The target is the purine-binding chemotaxis protein CheW from Bacillota.

Target sequence: MSENQLVVFRLGGEEYGIDILVVKEIIRYRKTVKLPECPDFVEGIINYRDSIVPILDLNKRFKLGGKETGDSTRVIIVGIGGLNGRQVGFMVDEVEEVLRLDEACIEEPPETVASSMDRQFIRGVGKLEGRLIIILDIEKVLSETEKAHLQEISE

Starting minibinder sequence: SRIYRIIFKTFYMKYNYYYRENKGADEISPEVYKRLLKIFEKYEALGDMVEASYEANKLYEEVKNQ

In silico complex, binder last:
């Protein structure tokens, strides 16, 4: 039985979580090199430890009204299995905390959440002490077409 | 600061998960814990989040290969 250990972050005033096991690094936002003819959610690329890492603006990916880049803006470097172990950076408004949720606190996403986001992005919703945390399925945040596009960028 | 404690805790929890799944222990050894603390003491003092995160990830990969 998998543990529900999450890095919790903010996008557009709401809390989201991803499995700590996919997290490689958490770094400050830094200016990206912009790429022509990429989807709008591709913020750009960075040269990180001699690798090209595409940076995705999750506010734009999920069509949220986020705030502009600021001192709290972070990039969460993750490994996505469908990218042959290549790294991707998720640009987020703020990293909030790291926590463990009991399975009993995780429910199916309510209709309002499911209607505002593609349901396949969402593994579930954690409820904790009056907080609602949208748990992302990291392997499904990107379509196969989008994964192929990111592989081209990283080459 | 708070972000460094979050990053530290992220790696601590990842390491403990690995130990539970692969080494039959609930937590990392005191030696590994001390090494992780030392990384964060150094790089928080230097204000270098990138190096703290990088060195913590390197230690994690080292632990997995033992």
């Amino acid at each position: 039985m998998s543990e529900n250990q999450l890095v919790v972050f903010r996008l557009g005033g709401e809390e989201y979580g991803i499995d700590i096991l996919v997290v490689k690094e958490i770094i400050r936002y830094r200016k990206t090199v912009k790429l022509p003819e990429c989807p709008d959610f591709v913020e750009g690329i960075i040269n990180y430890r001699d690798s090209i890492v595409p940076i995705l603006d999750l506010n734009k990916r999920f069509k949220l009204g986020g705030k502009e880049t600021g001192d709290s803006t972070r990039v969460i470097i993750v490994g996505i299995g469908g990218l042959n172990g290549r790294q991707v950076g998720f640009m987020v408004d703020e990293v909030e905390e790291v926590l463990r949720l009991d399975e009993a606190c995780i429910e199916e996403p309510p209709e309002t959440v499911a209607s505002s986001m593609d349901r396949q992005f969402i593994r579930g919703v954690g409820k904790l002490e009056g907080r609602l945390i949208i748990i992302l399925d990291i392997e499904k945040v990107l379509s196969e077409t989008e994964k192929a596009h990111l592989q081209e960028i990283s080459e | 600061s708070r972000i460094y404690r979050i990053i530290f805790k992220t790696f601590y929890m990842k390491y403990n998960y690995y130990y539970r799944e692969n080494k039959g222990a609930d937590e990392i050894s005191p030696e590994v814990y001390k090494r992780l603390l030392k990384i964060f003491e150094k790089y928080e003092a230097l204000g270098d989040m990138v190096e703290a995160s990088y060195e913590a990830n390197k230690l994690y990969e080292e632990v997995k290969n033992q």

All structures and binding outcomes here are computed predictions, not measurements.

## Mutant 1: Y17H

Y17H seems to enhance predicted affinity and is carried forward. Like the tyrosine, the smaller histidine packs against target L21. Elsewhere, binder Y54 and N57 gain packing on target E25 and K24, while binder I3 and S53 lose packing on target V95 and E25. The local contact does not explain the gain.

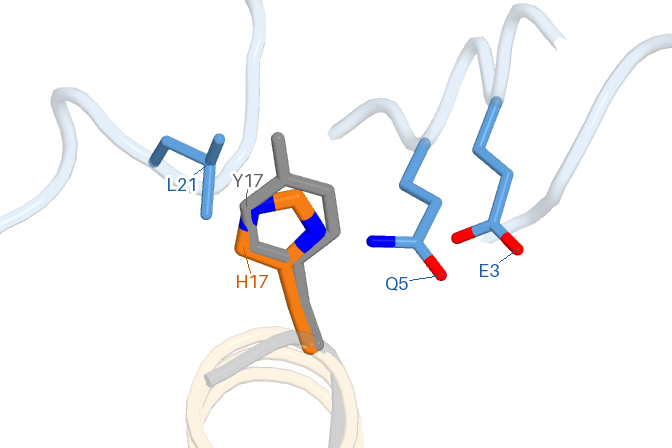
Y17H beside target E3, Q5 and L21, with the old side chain gray, the new one orange and target residues blue. Each close-up shows one of several predicted models, with close polar atoms joined by dashes; some don't hold up in repeat predictions, and the text doesn't count them.

## Mutant 2: T10L

With T10L, the modelled outcome is a steep decline in binding. In helix 1, threonine only grazes a hydrophobic patch, whereas leucine packs on target I20, V23 and I26. However, binder K14 loses packing on target L21, and binder M49 on target I26 and R74. The extra bulk may displace its neighbors.

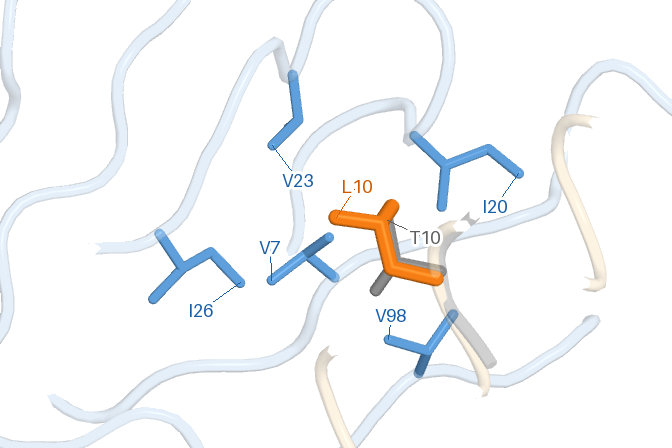
T10L with target V7, I20, V23, I26 and V98.

## Mutant 3: R2E+H17F+R20Y

R2E+H17F+R20Y yields a much looser predicted binder, with no reliable pose. In the parent sequence, R2 and R20 form salt bridges with target E96 and E3, and H17 packs on target L21. Losing both bridges and placing an acid near target E96 could be costly, but no mutation is isolated.

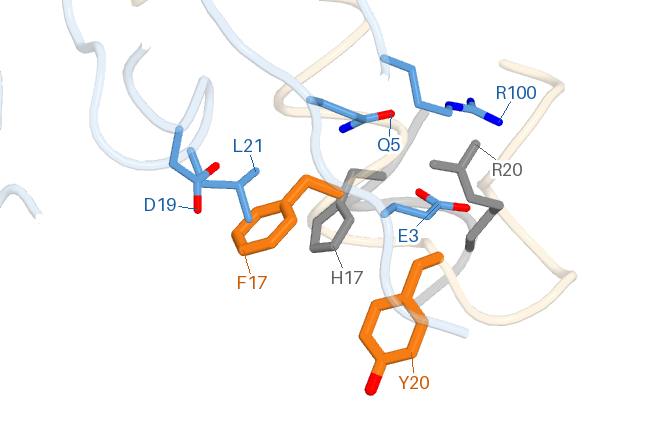
R20Y and H17F, overlaid on the parent pose, near target E3, Q5, L21 and R100.

## Mutant 4: I7V+F11I

For I7V+F11I, the prediction is a large loss of affinity and an uncertain pose. Binder I7 packs on target I26, while binder F11 only brushes target K24. Both side chains shrink, which may loosen packing at the interface or within the binder.

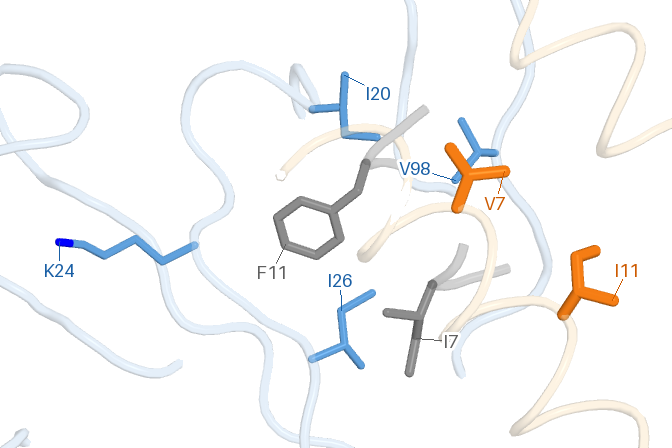
I7V and F11I with target I20, K24, I26 and V98.

## Mutant 5: T10L+R20K

T10L+R20K seems to diminish predicted affinity sharply, leaving no dependable pose. Lysine keeps the charge with which binder R20 pairs with target E3. Since T10L fares badly alone, the leucine may suffice to explain the result.

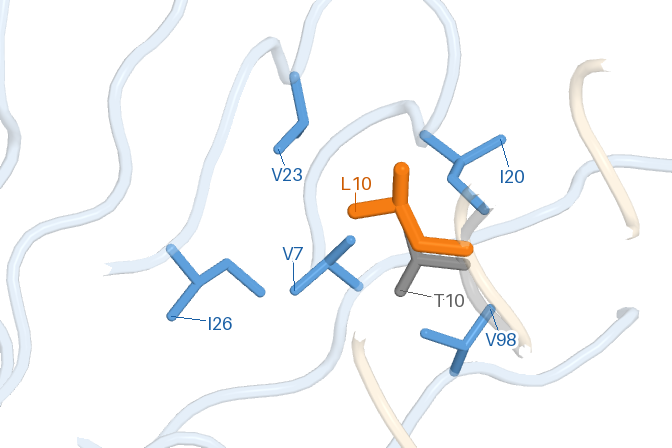
T10L among target V7, I20, V23, I26 and V98.

## Mutant 6: M49F

With M49F, the computed outcome is improved binding, and this mutant becomes the parent sequence. The helix 3 methionine packs on target I26, I27, R28 and R74. Phenylalanine keeps all but I26, and binder V50 loses its packing on target Y48. A rigid aromatic ring may suit the isoleucine and flat arginine groups better than a flexible chain does.

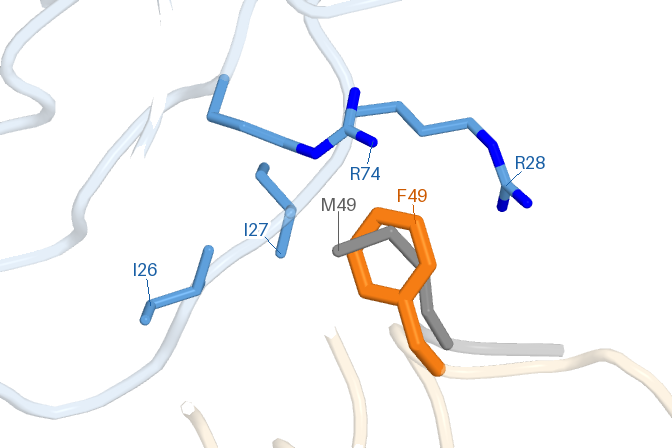
M49F with target I26, I27, R28 and R74.

## Mutant 7: D26K+V50T

D26K+V50T yields a tighter predicted binder, and both mutations are kept. Binder position 26 lies in a loop and makes no lasting target contact as either residue. Threonine 50 retains the valine's packing on target I27, restores packing on Y48 and hydrogen bonds to the target R28 backbone. Adding a hydroxyl without changing shape plausibly helps, although the charge reversal may also contribute.

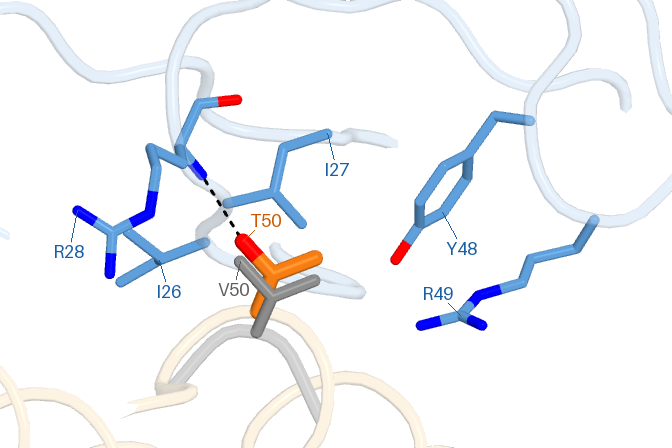
V50T with target I26, I27, R28, Y48 and R49.

## Mutant 8: I7T

For I7T, the prediction is a severe loss of affinity, with no convincing placement on the target. The isoleucine packs on target I26, and threonine is shorter and polar. This single mutation suggests that the contact needs a full-sized hydrophobic side chain, consistent with the result for I7V+F11I.

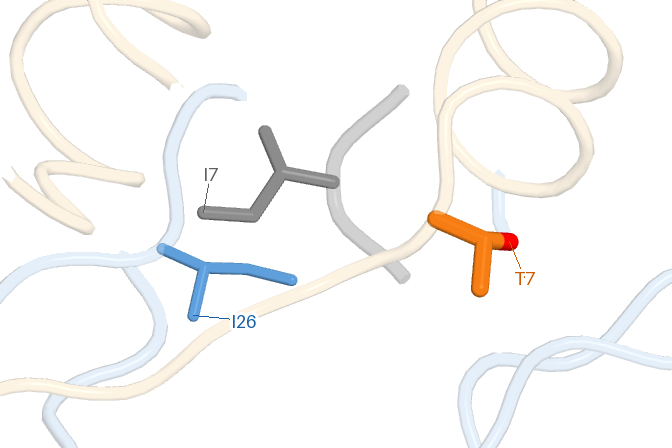
I7T, overlaid on the parent pose, beside target I26.

## Mutant 9: I6V+T10E

I6V+T10E seems to weaken modelled binding greatly, and the pose is unresolved. Valine shortens the side chain that packs on target V95 and E97. Glutamate brings bulk and charge to the hydrophobic patch that binder T10 skims. Either could be responsible.

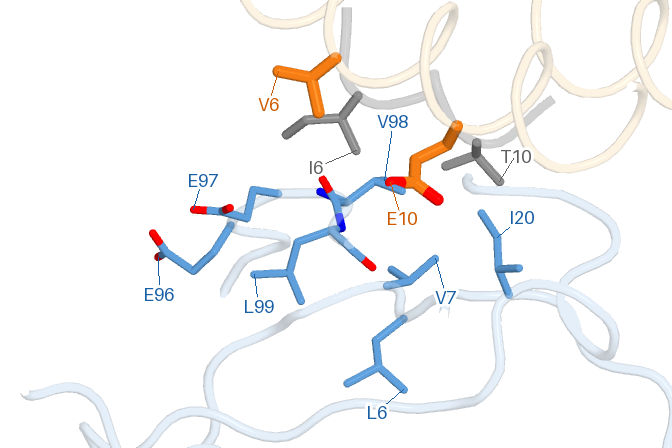
I6V and T10E, overlaid on the parent pose, near target V7, I20, E97 and V98.

## Mutant 10: I7K+S53G

With I7K+S53G, predicted binding falls steeply and no reliable pose emerges. Both original residues engage target I26: binder I7 by packing, and binder S53 by a hydrogen bond to its backbone. Lysine puts a charge at the hydrophobic contact, while glycine removes the hydroxyl and may destabilize helix 3.

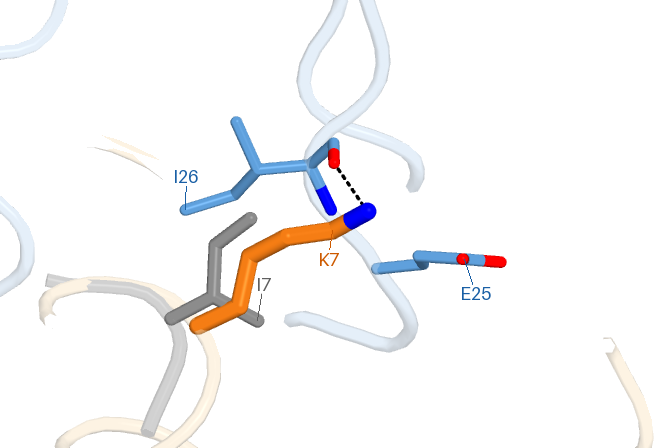
I7K with target E25 and I26.

## Mutant 11: H17K+F49K

H17K+F49K yields a far looser predicted binder without a settled pose. Lysines replace the rings that pack on target L21 and on target I27, R28 and R74. Repulsion between binder K49 and the two arginines is a plausible cause, but is not tested separately.

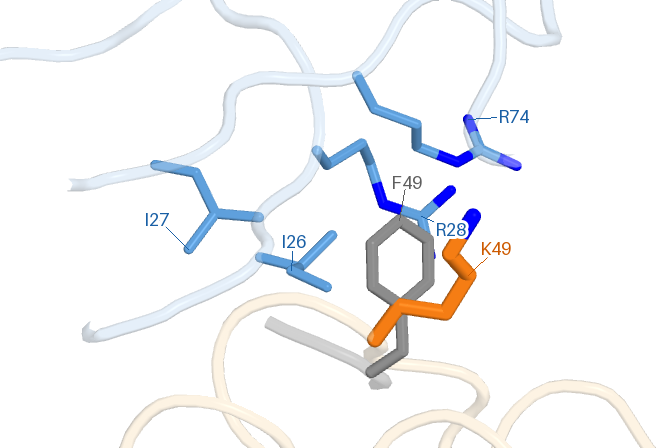
F49K, overlaid on the parent pose, with target I26, I27, R28 and R74.

## Mutant 12: K14Q+F49L

For K14Q+F49L, the prediction is a large drop in affinity and an unreliable pose. Binder K14 packs on target I20 and L21 and hydrogen bonds to the target V23 backbone, an arrangement that the shorter, neutral glutamine may not reproduce. Leucine at 49 may also cover target I27, R28 and R74 less well than phenylalanine.

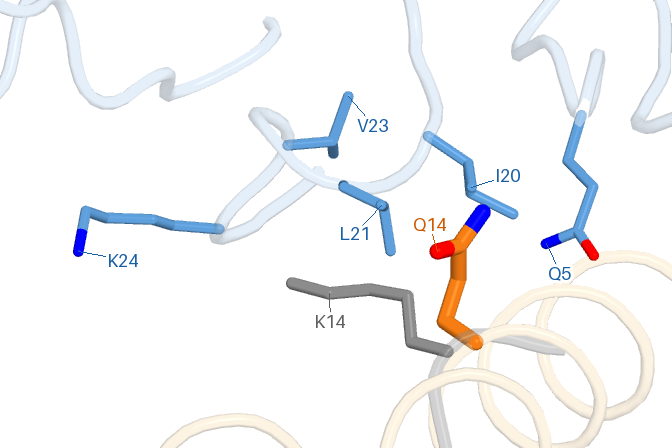
K14Q, overlaid on the parent pose, near target I20, L21, V23 and K24.

## Mutant 13: Y12K+Y15F+E55Q

Y12K+Y15F+E55Q seems to enhance predicted affinity, and all three mutations join the parent sequence. None of these positions, two in helix 1 and one in helix 3, contacts the target steadily before or after. The contacts thus offer no explanation, though folding or overall charge may matter.

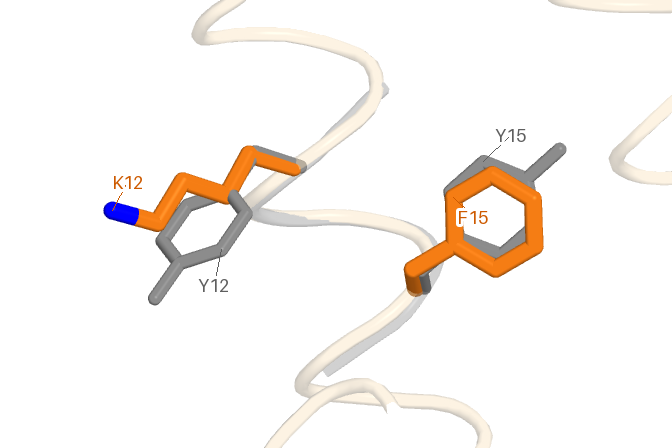
Y12K and Y15F, with no target residue close enough to be drawn.

## Mutant 14: M13R+N57S

With M13R+N57S, computed binding declines sharply and the pose is uncertain. Binder M13 packs on target Q5, I20, V98 and R100, so arginine would bring charge to a partly hydrophobic site beside another arginine. Serine may also be too short to replace binder N57 against target K24 and E25.

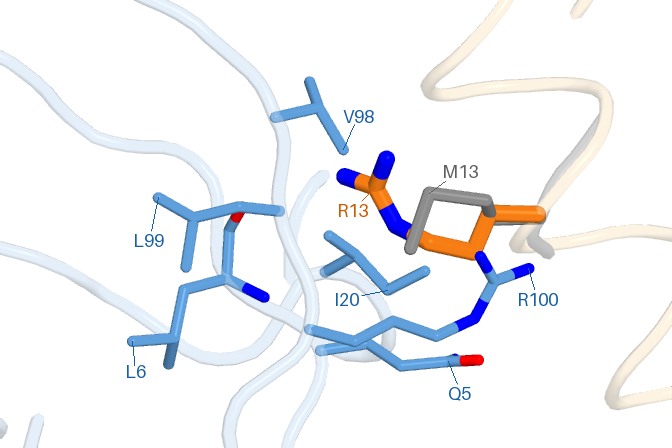
M13R, overlaid on the parent pose, near target Q5, I20, V98 and R100.

## Mutant 15: K14Q+E51W

K14Q+E51W yields a much weaker predicted binder with no trustworthy pose. It replaces the lysine that contacts target I20 and V23 and the glutamate that forms a salt bridge with target R49. Both mutants containing K14Q fare badly, which suggests a role for the lysine without isolating it.

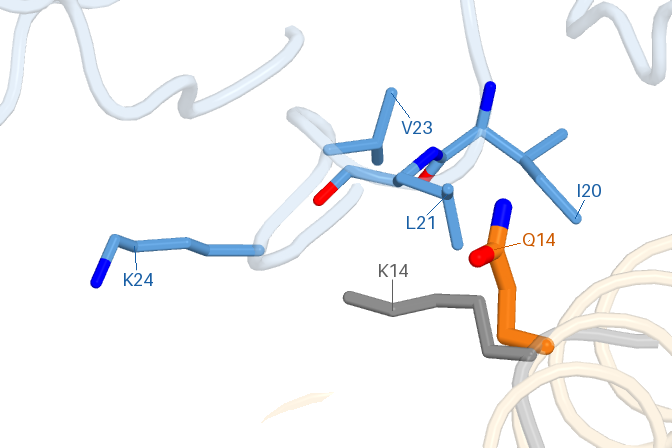
K14Q, overlaid on the parent pose, with target I20, L21, V23 and K24.

## Mutant 16: F11Y+E51Q

For F11Y+E51Q, the prediction is a loss of affinity. Tyrosine turns the phenylalanine's faint contact with target K24 into a hydrogen bond to its backbone. Glutamine reduces the salt bridge with target R49 to a hydrogen bond, and binder T50 loses packing on target Y48. These losses may outweigh the new bond.

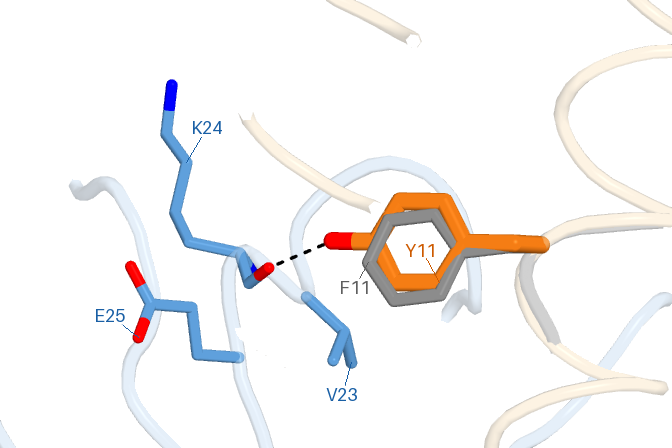
F11Y with target V23, K24 and E25.

## Final design

The best design is mutant 13, carrying Y12K+Y15F+Y17H+D26K+M49F+V50T+E55Q. It is predicted to bind far better than the starting design, with a confidently modelled interface.

Final sequence: SRIYRIIFKTFKMKFNHYYRENKGAKEISPEVYKRLLKIFEKYEALGDFTEASYQANKLYEEVKNQ

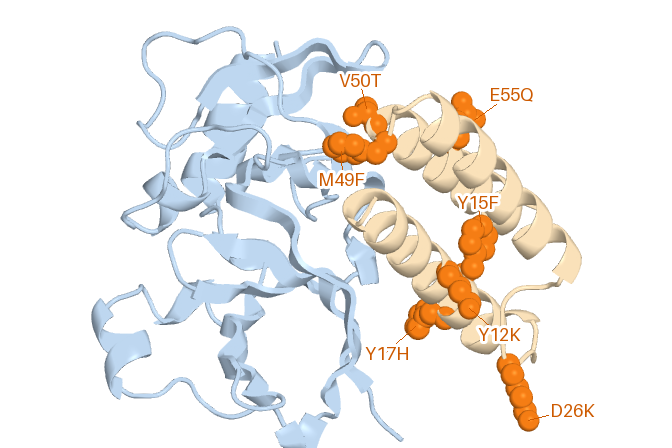
The final complex, with the target pale blue, the binder pale orange and side chains that differ from the start as orange spheres.

## What the target favors

On helix 1, the predictions favor isoleucine at 7 against target I26, a small threonine at 10, and histidine over tyrosine at 17 beside target L21. The best design also keeps hydrophobic I6 and M13 against the target strand spanning V95 to R100. Binder R2 pairs with target E94 and E96, while binder K9 and K14 hydrogen bond to the backbone of target V98 and V23.

On helix 3, they favor an aromatic ring at 49 against target I27, R28 and R74. Less directly, they support hydroxyls at 50 and 53 for the backbone of target R28 and I26, and an acid at 51 for target R49. Binder Y54 and N57 add packing around target E25.

Single mutations argue against shrinking position 7 to a polar residue or enlarging position 10 to leucine. Combined mutations suggest avoiding charge at 7, 10, 13 and 49, replacement of binder K14, and loss of the salt bridges at 2 and 51.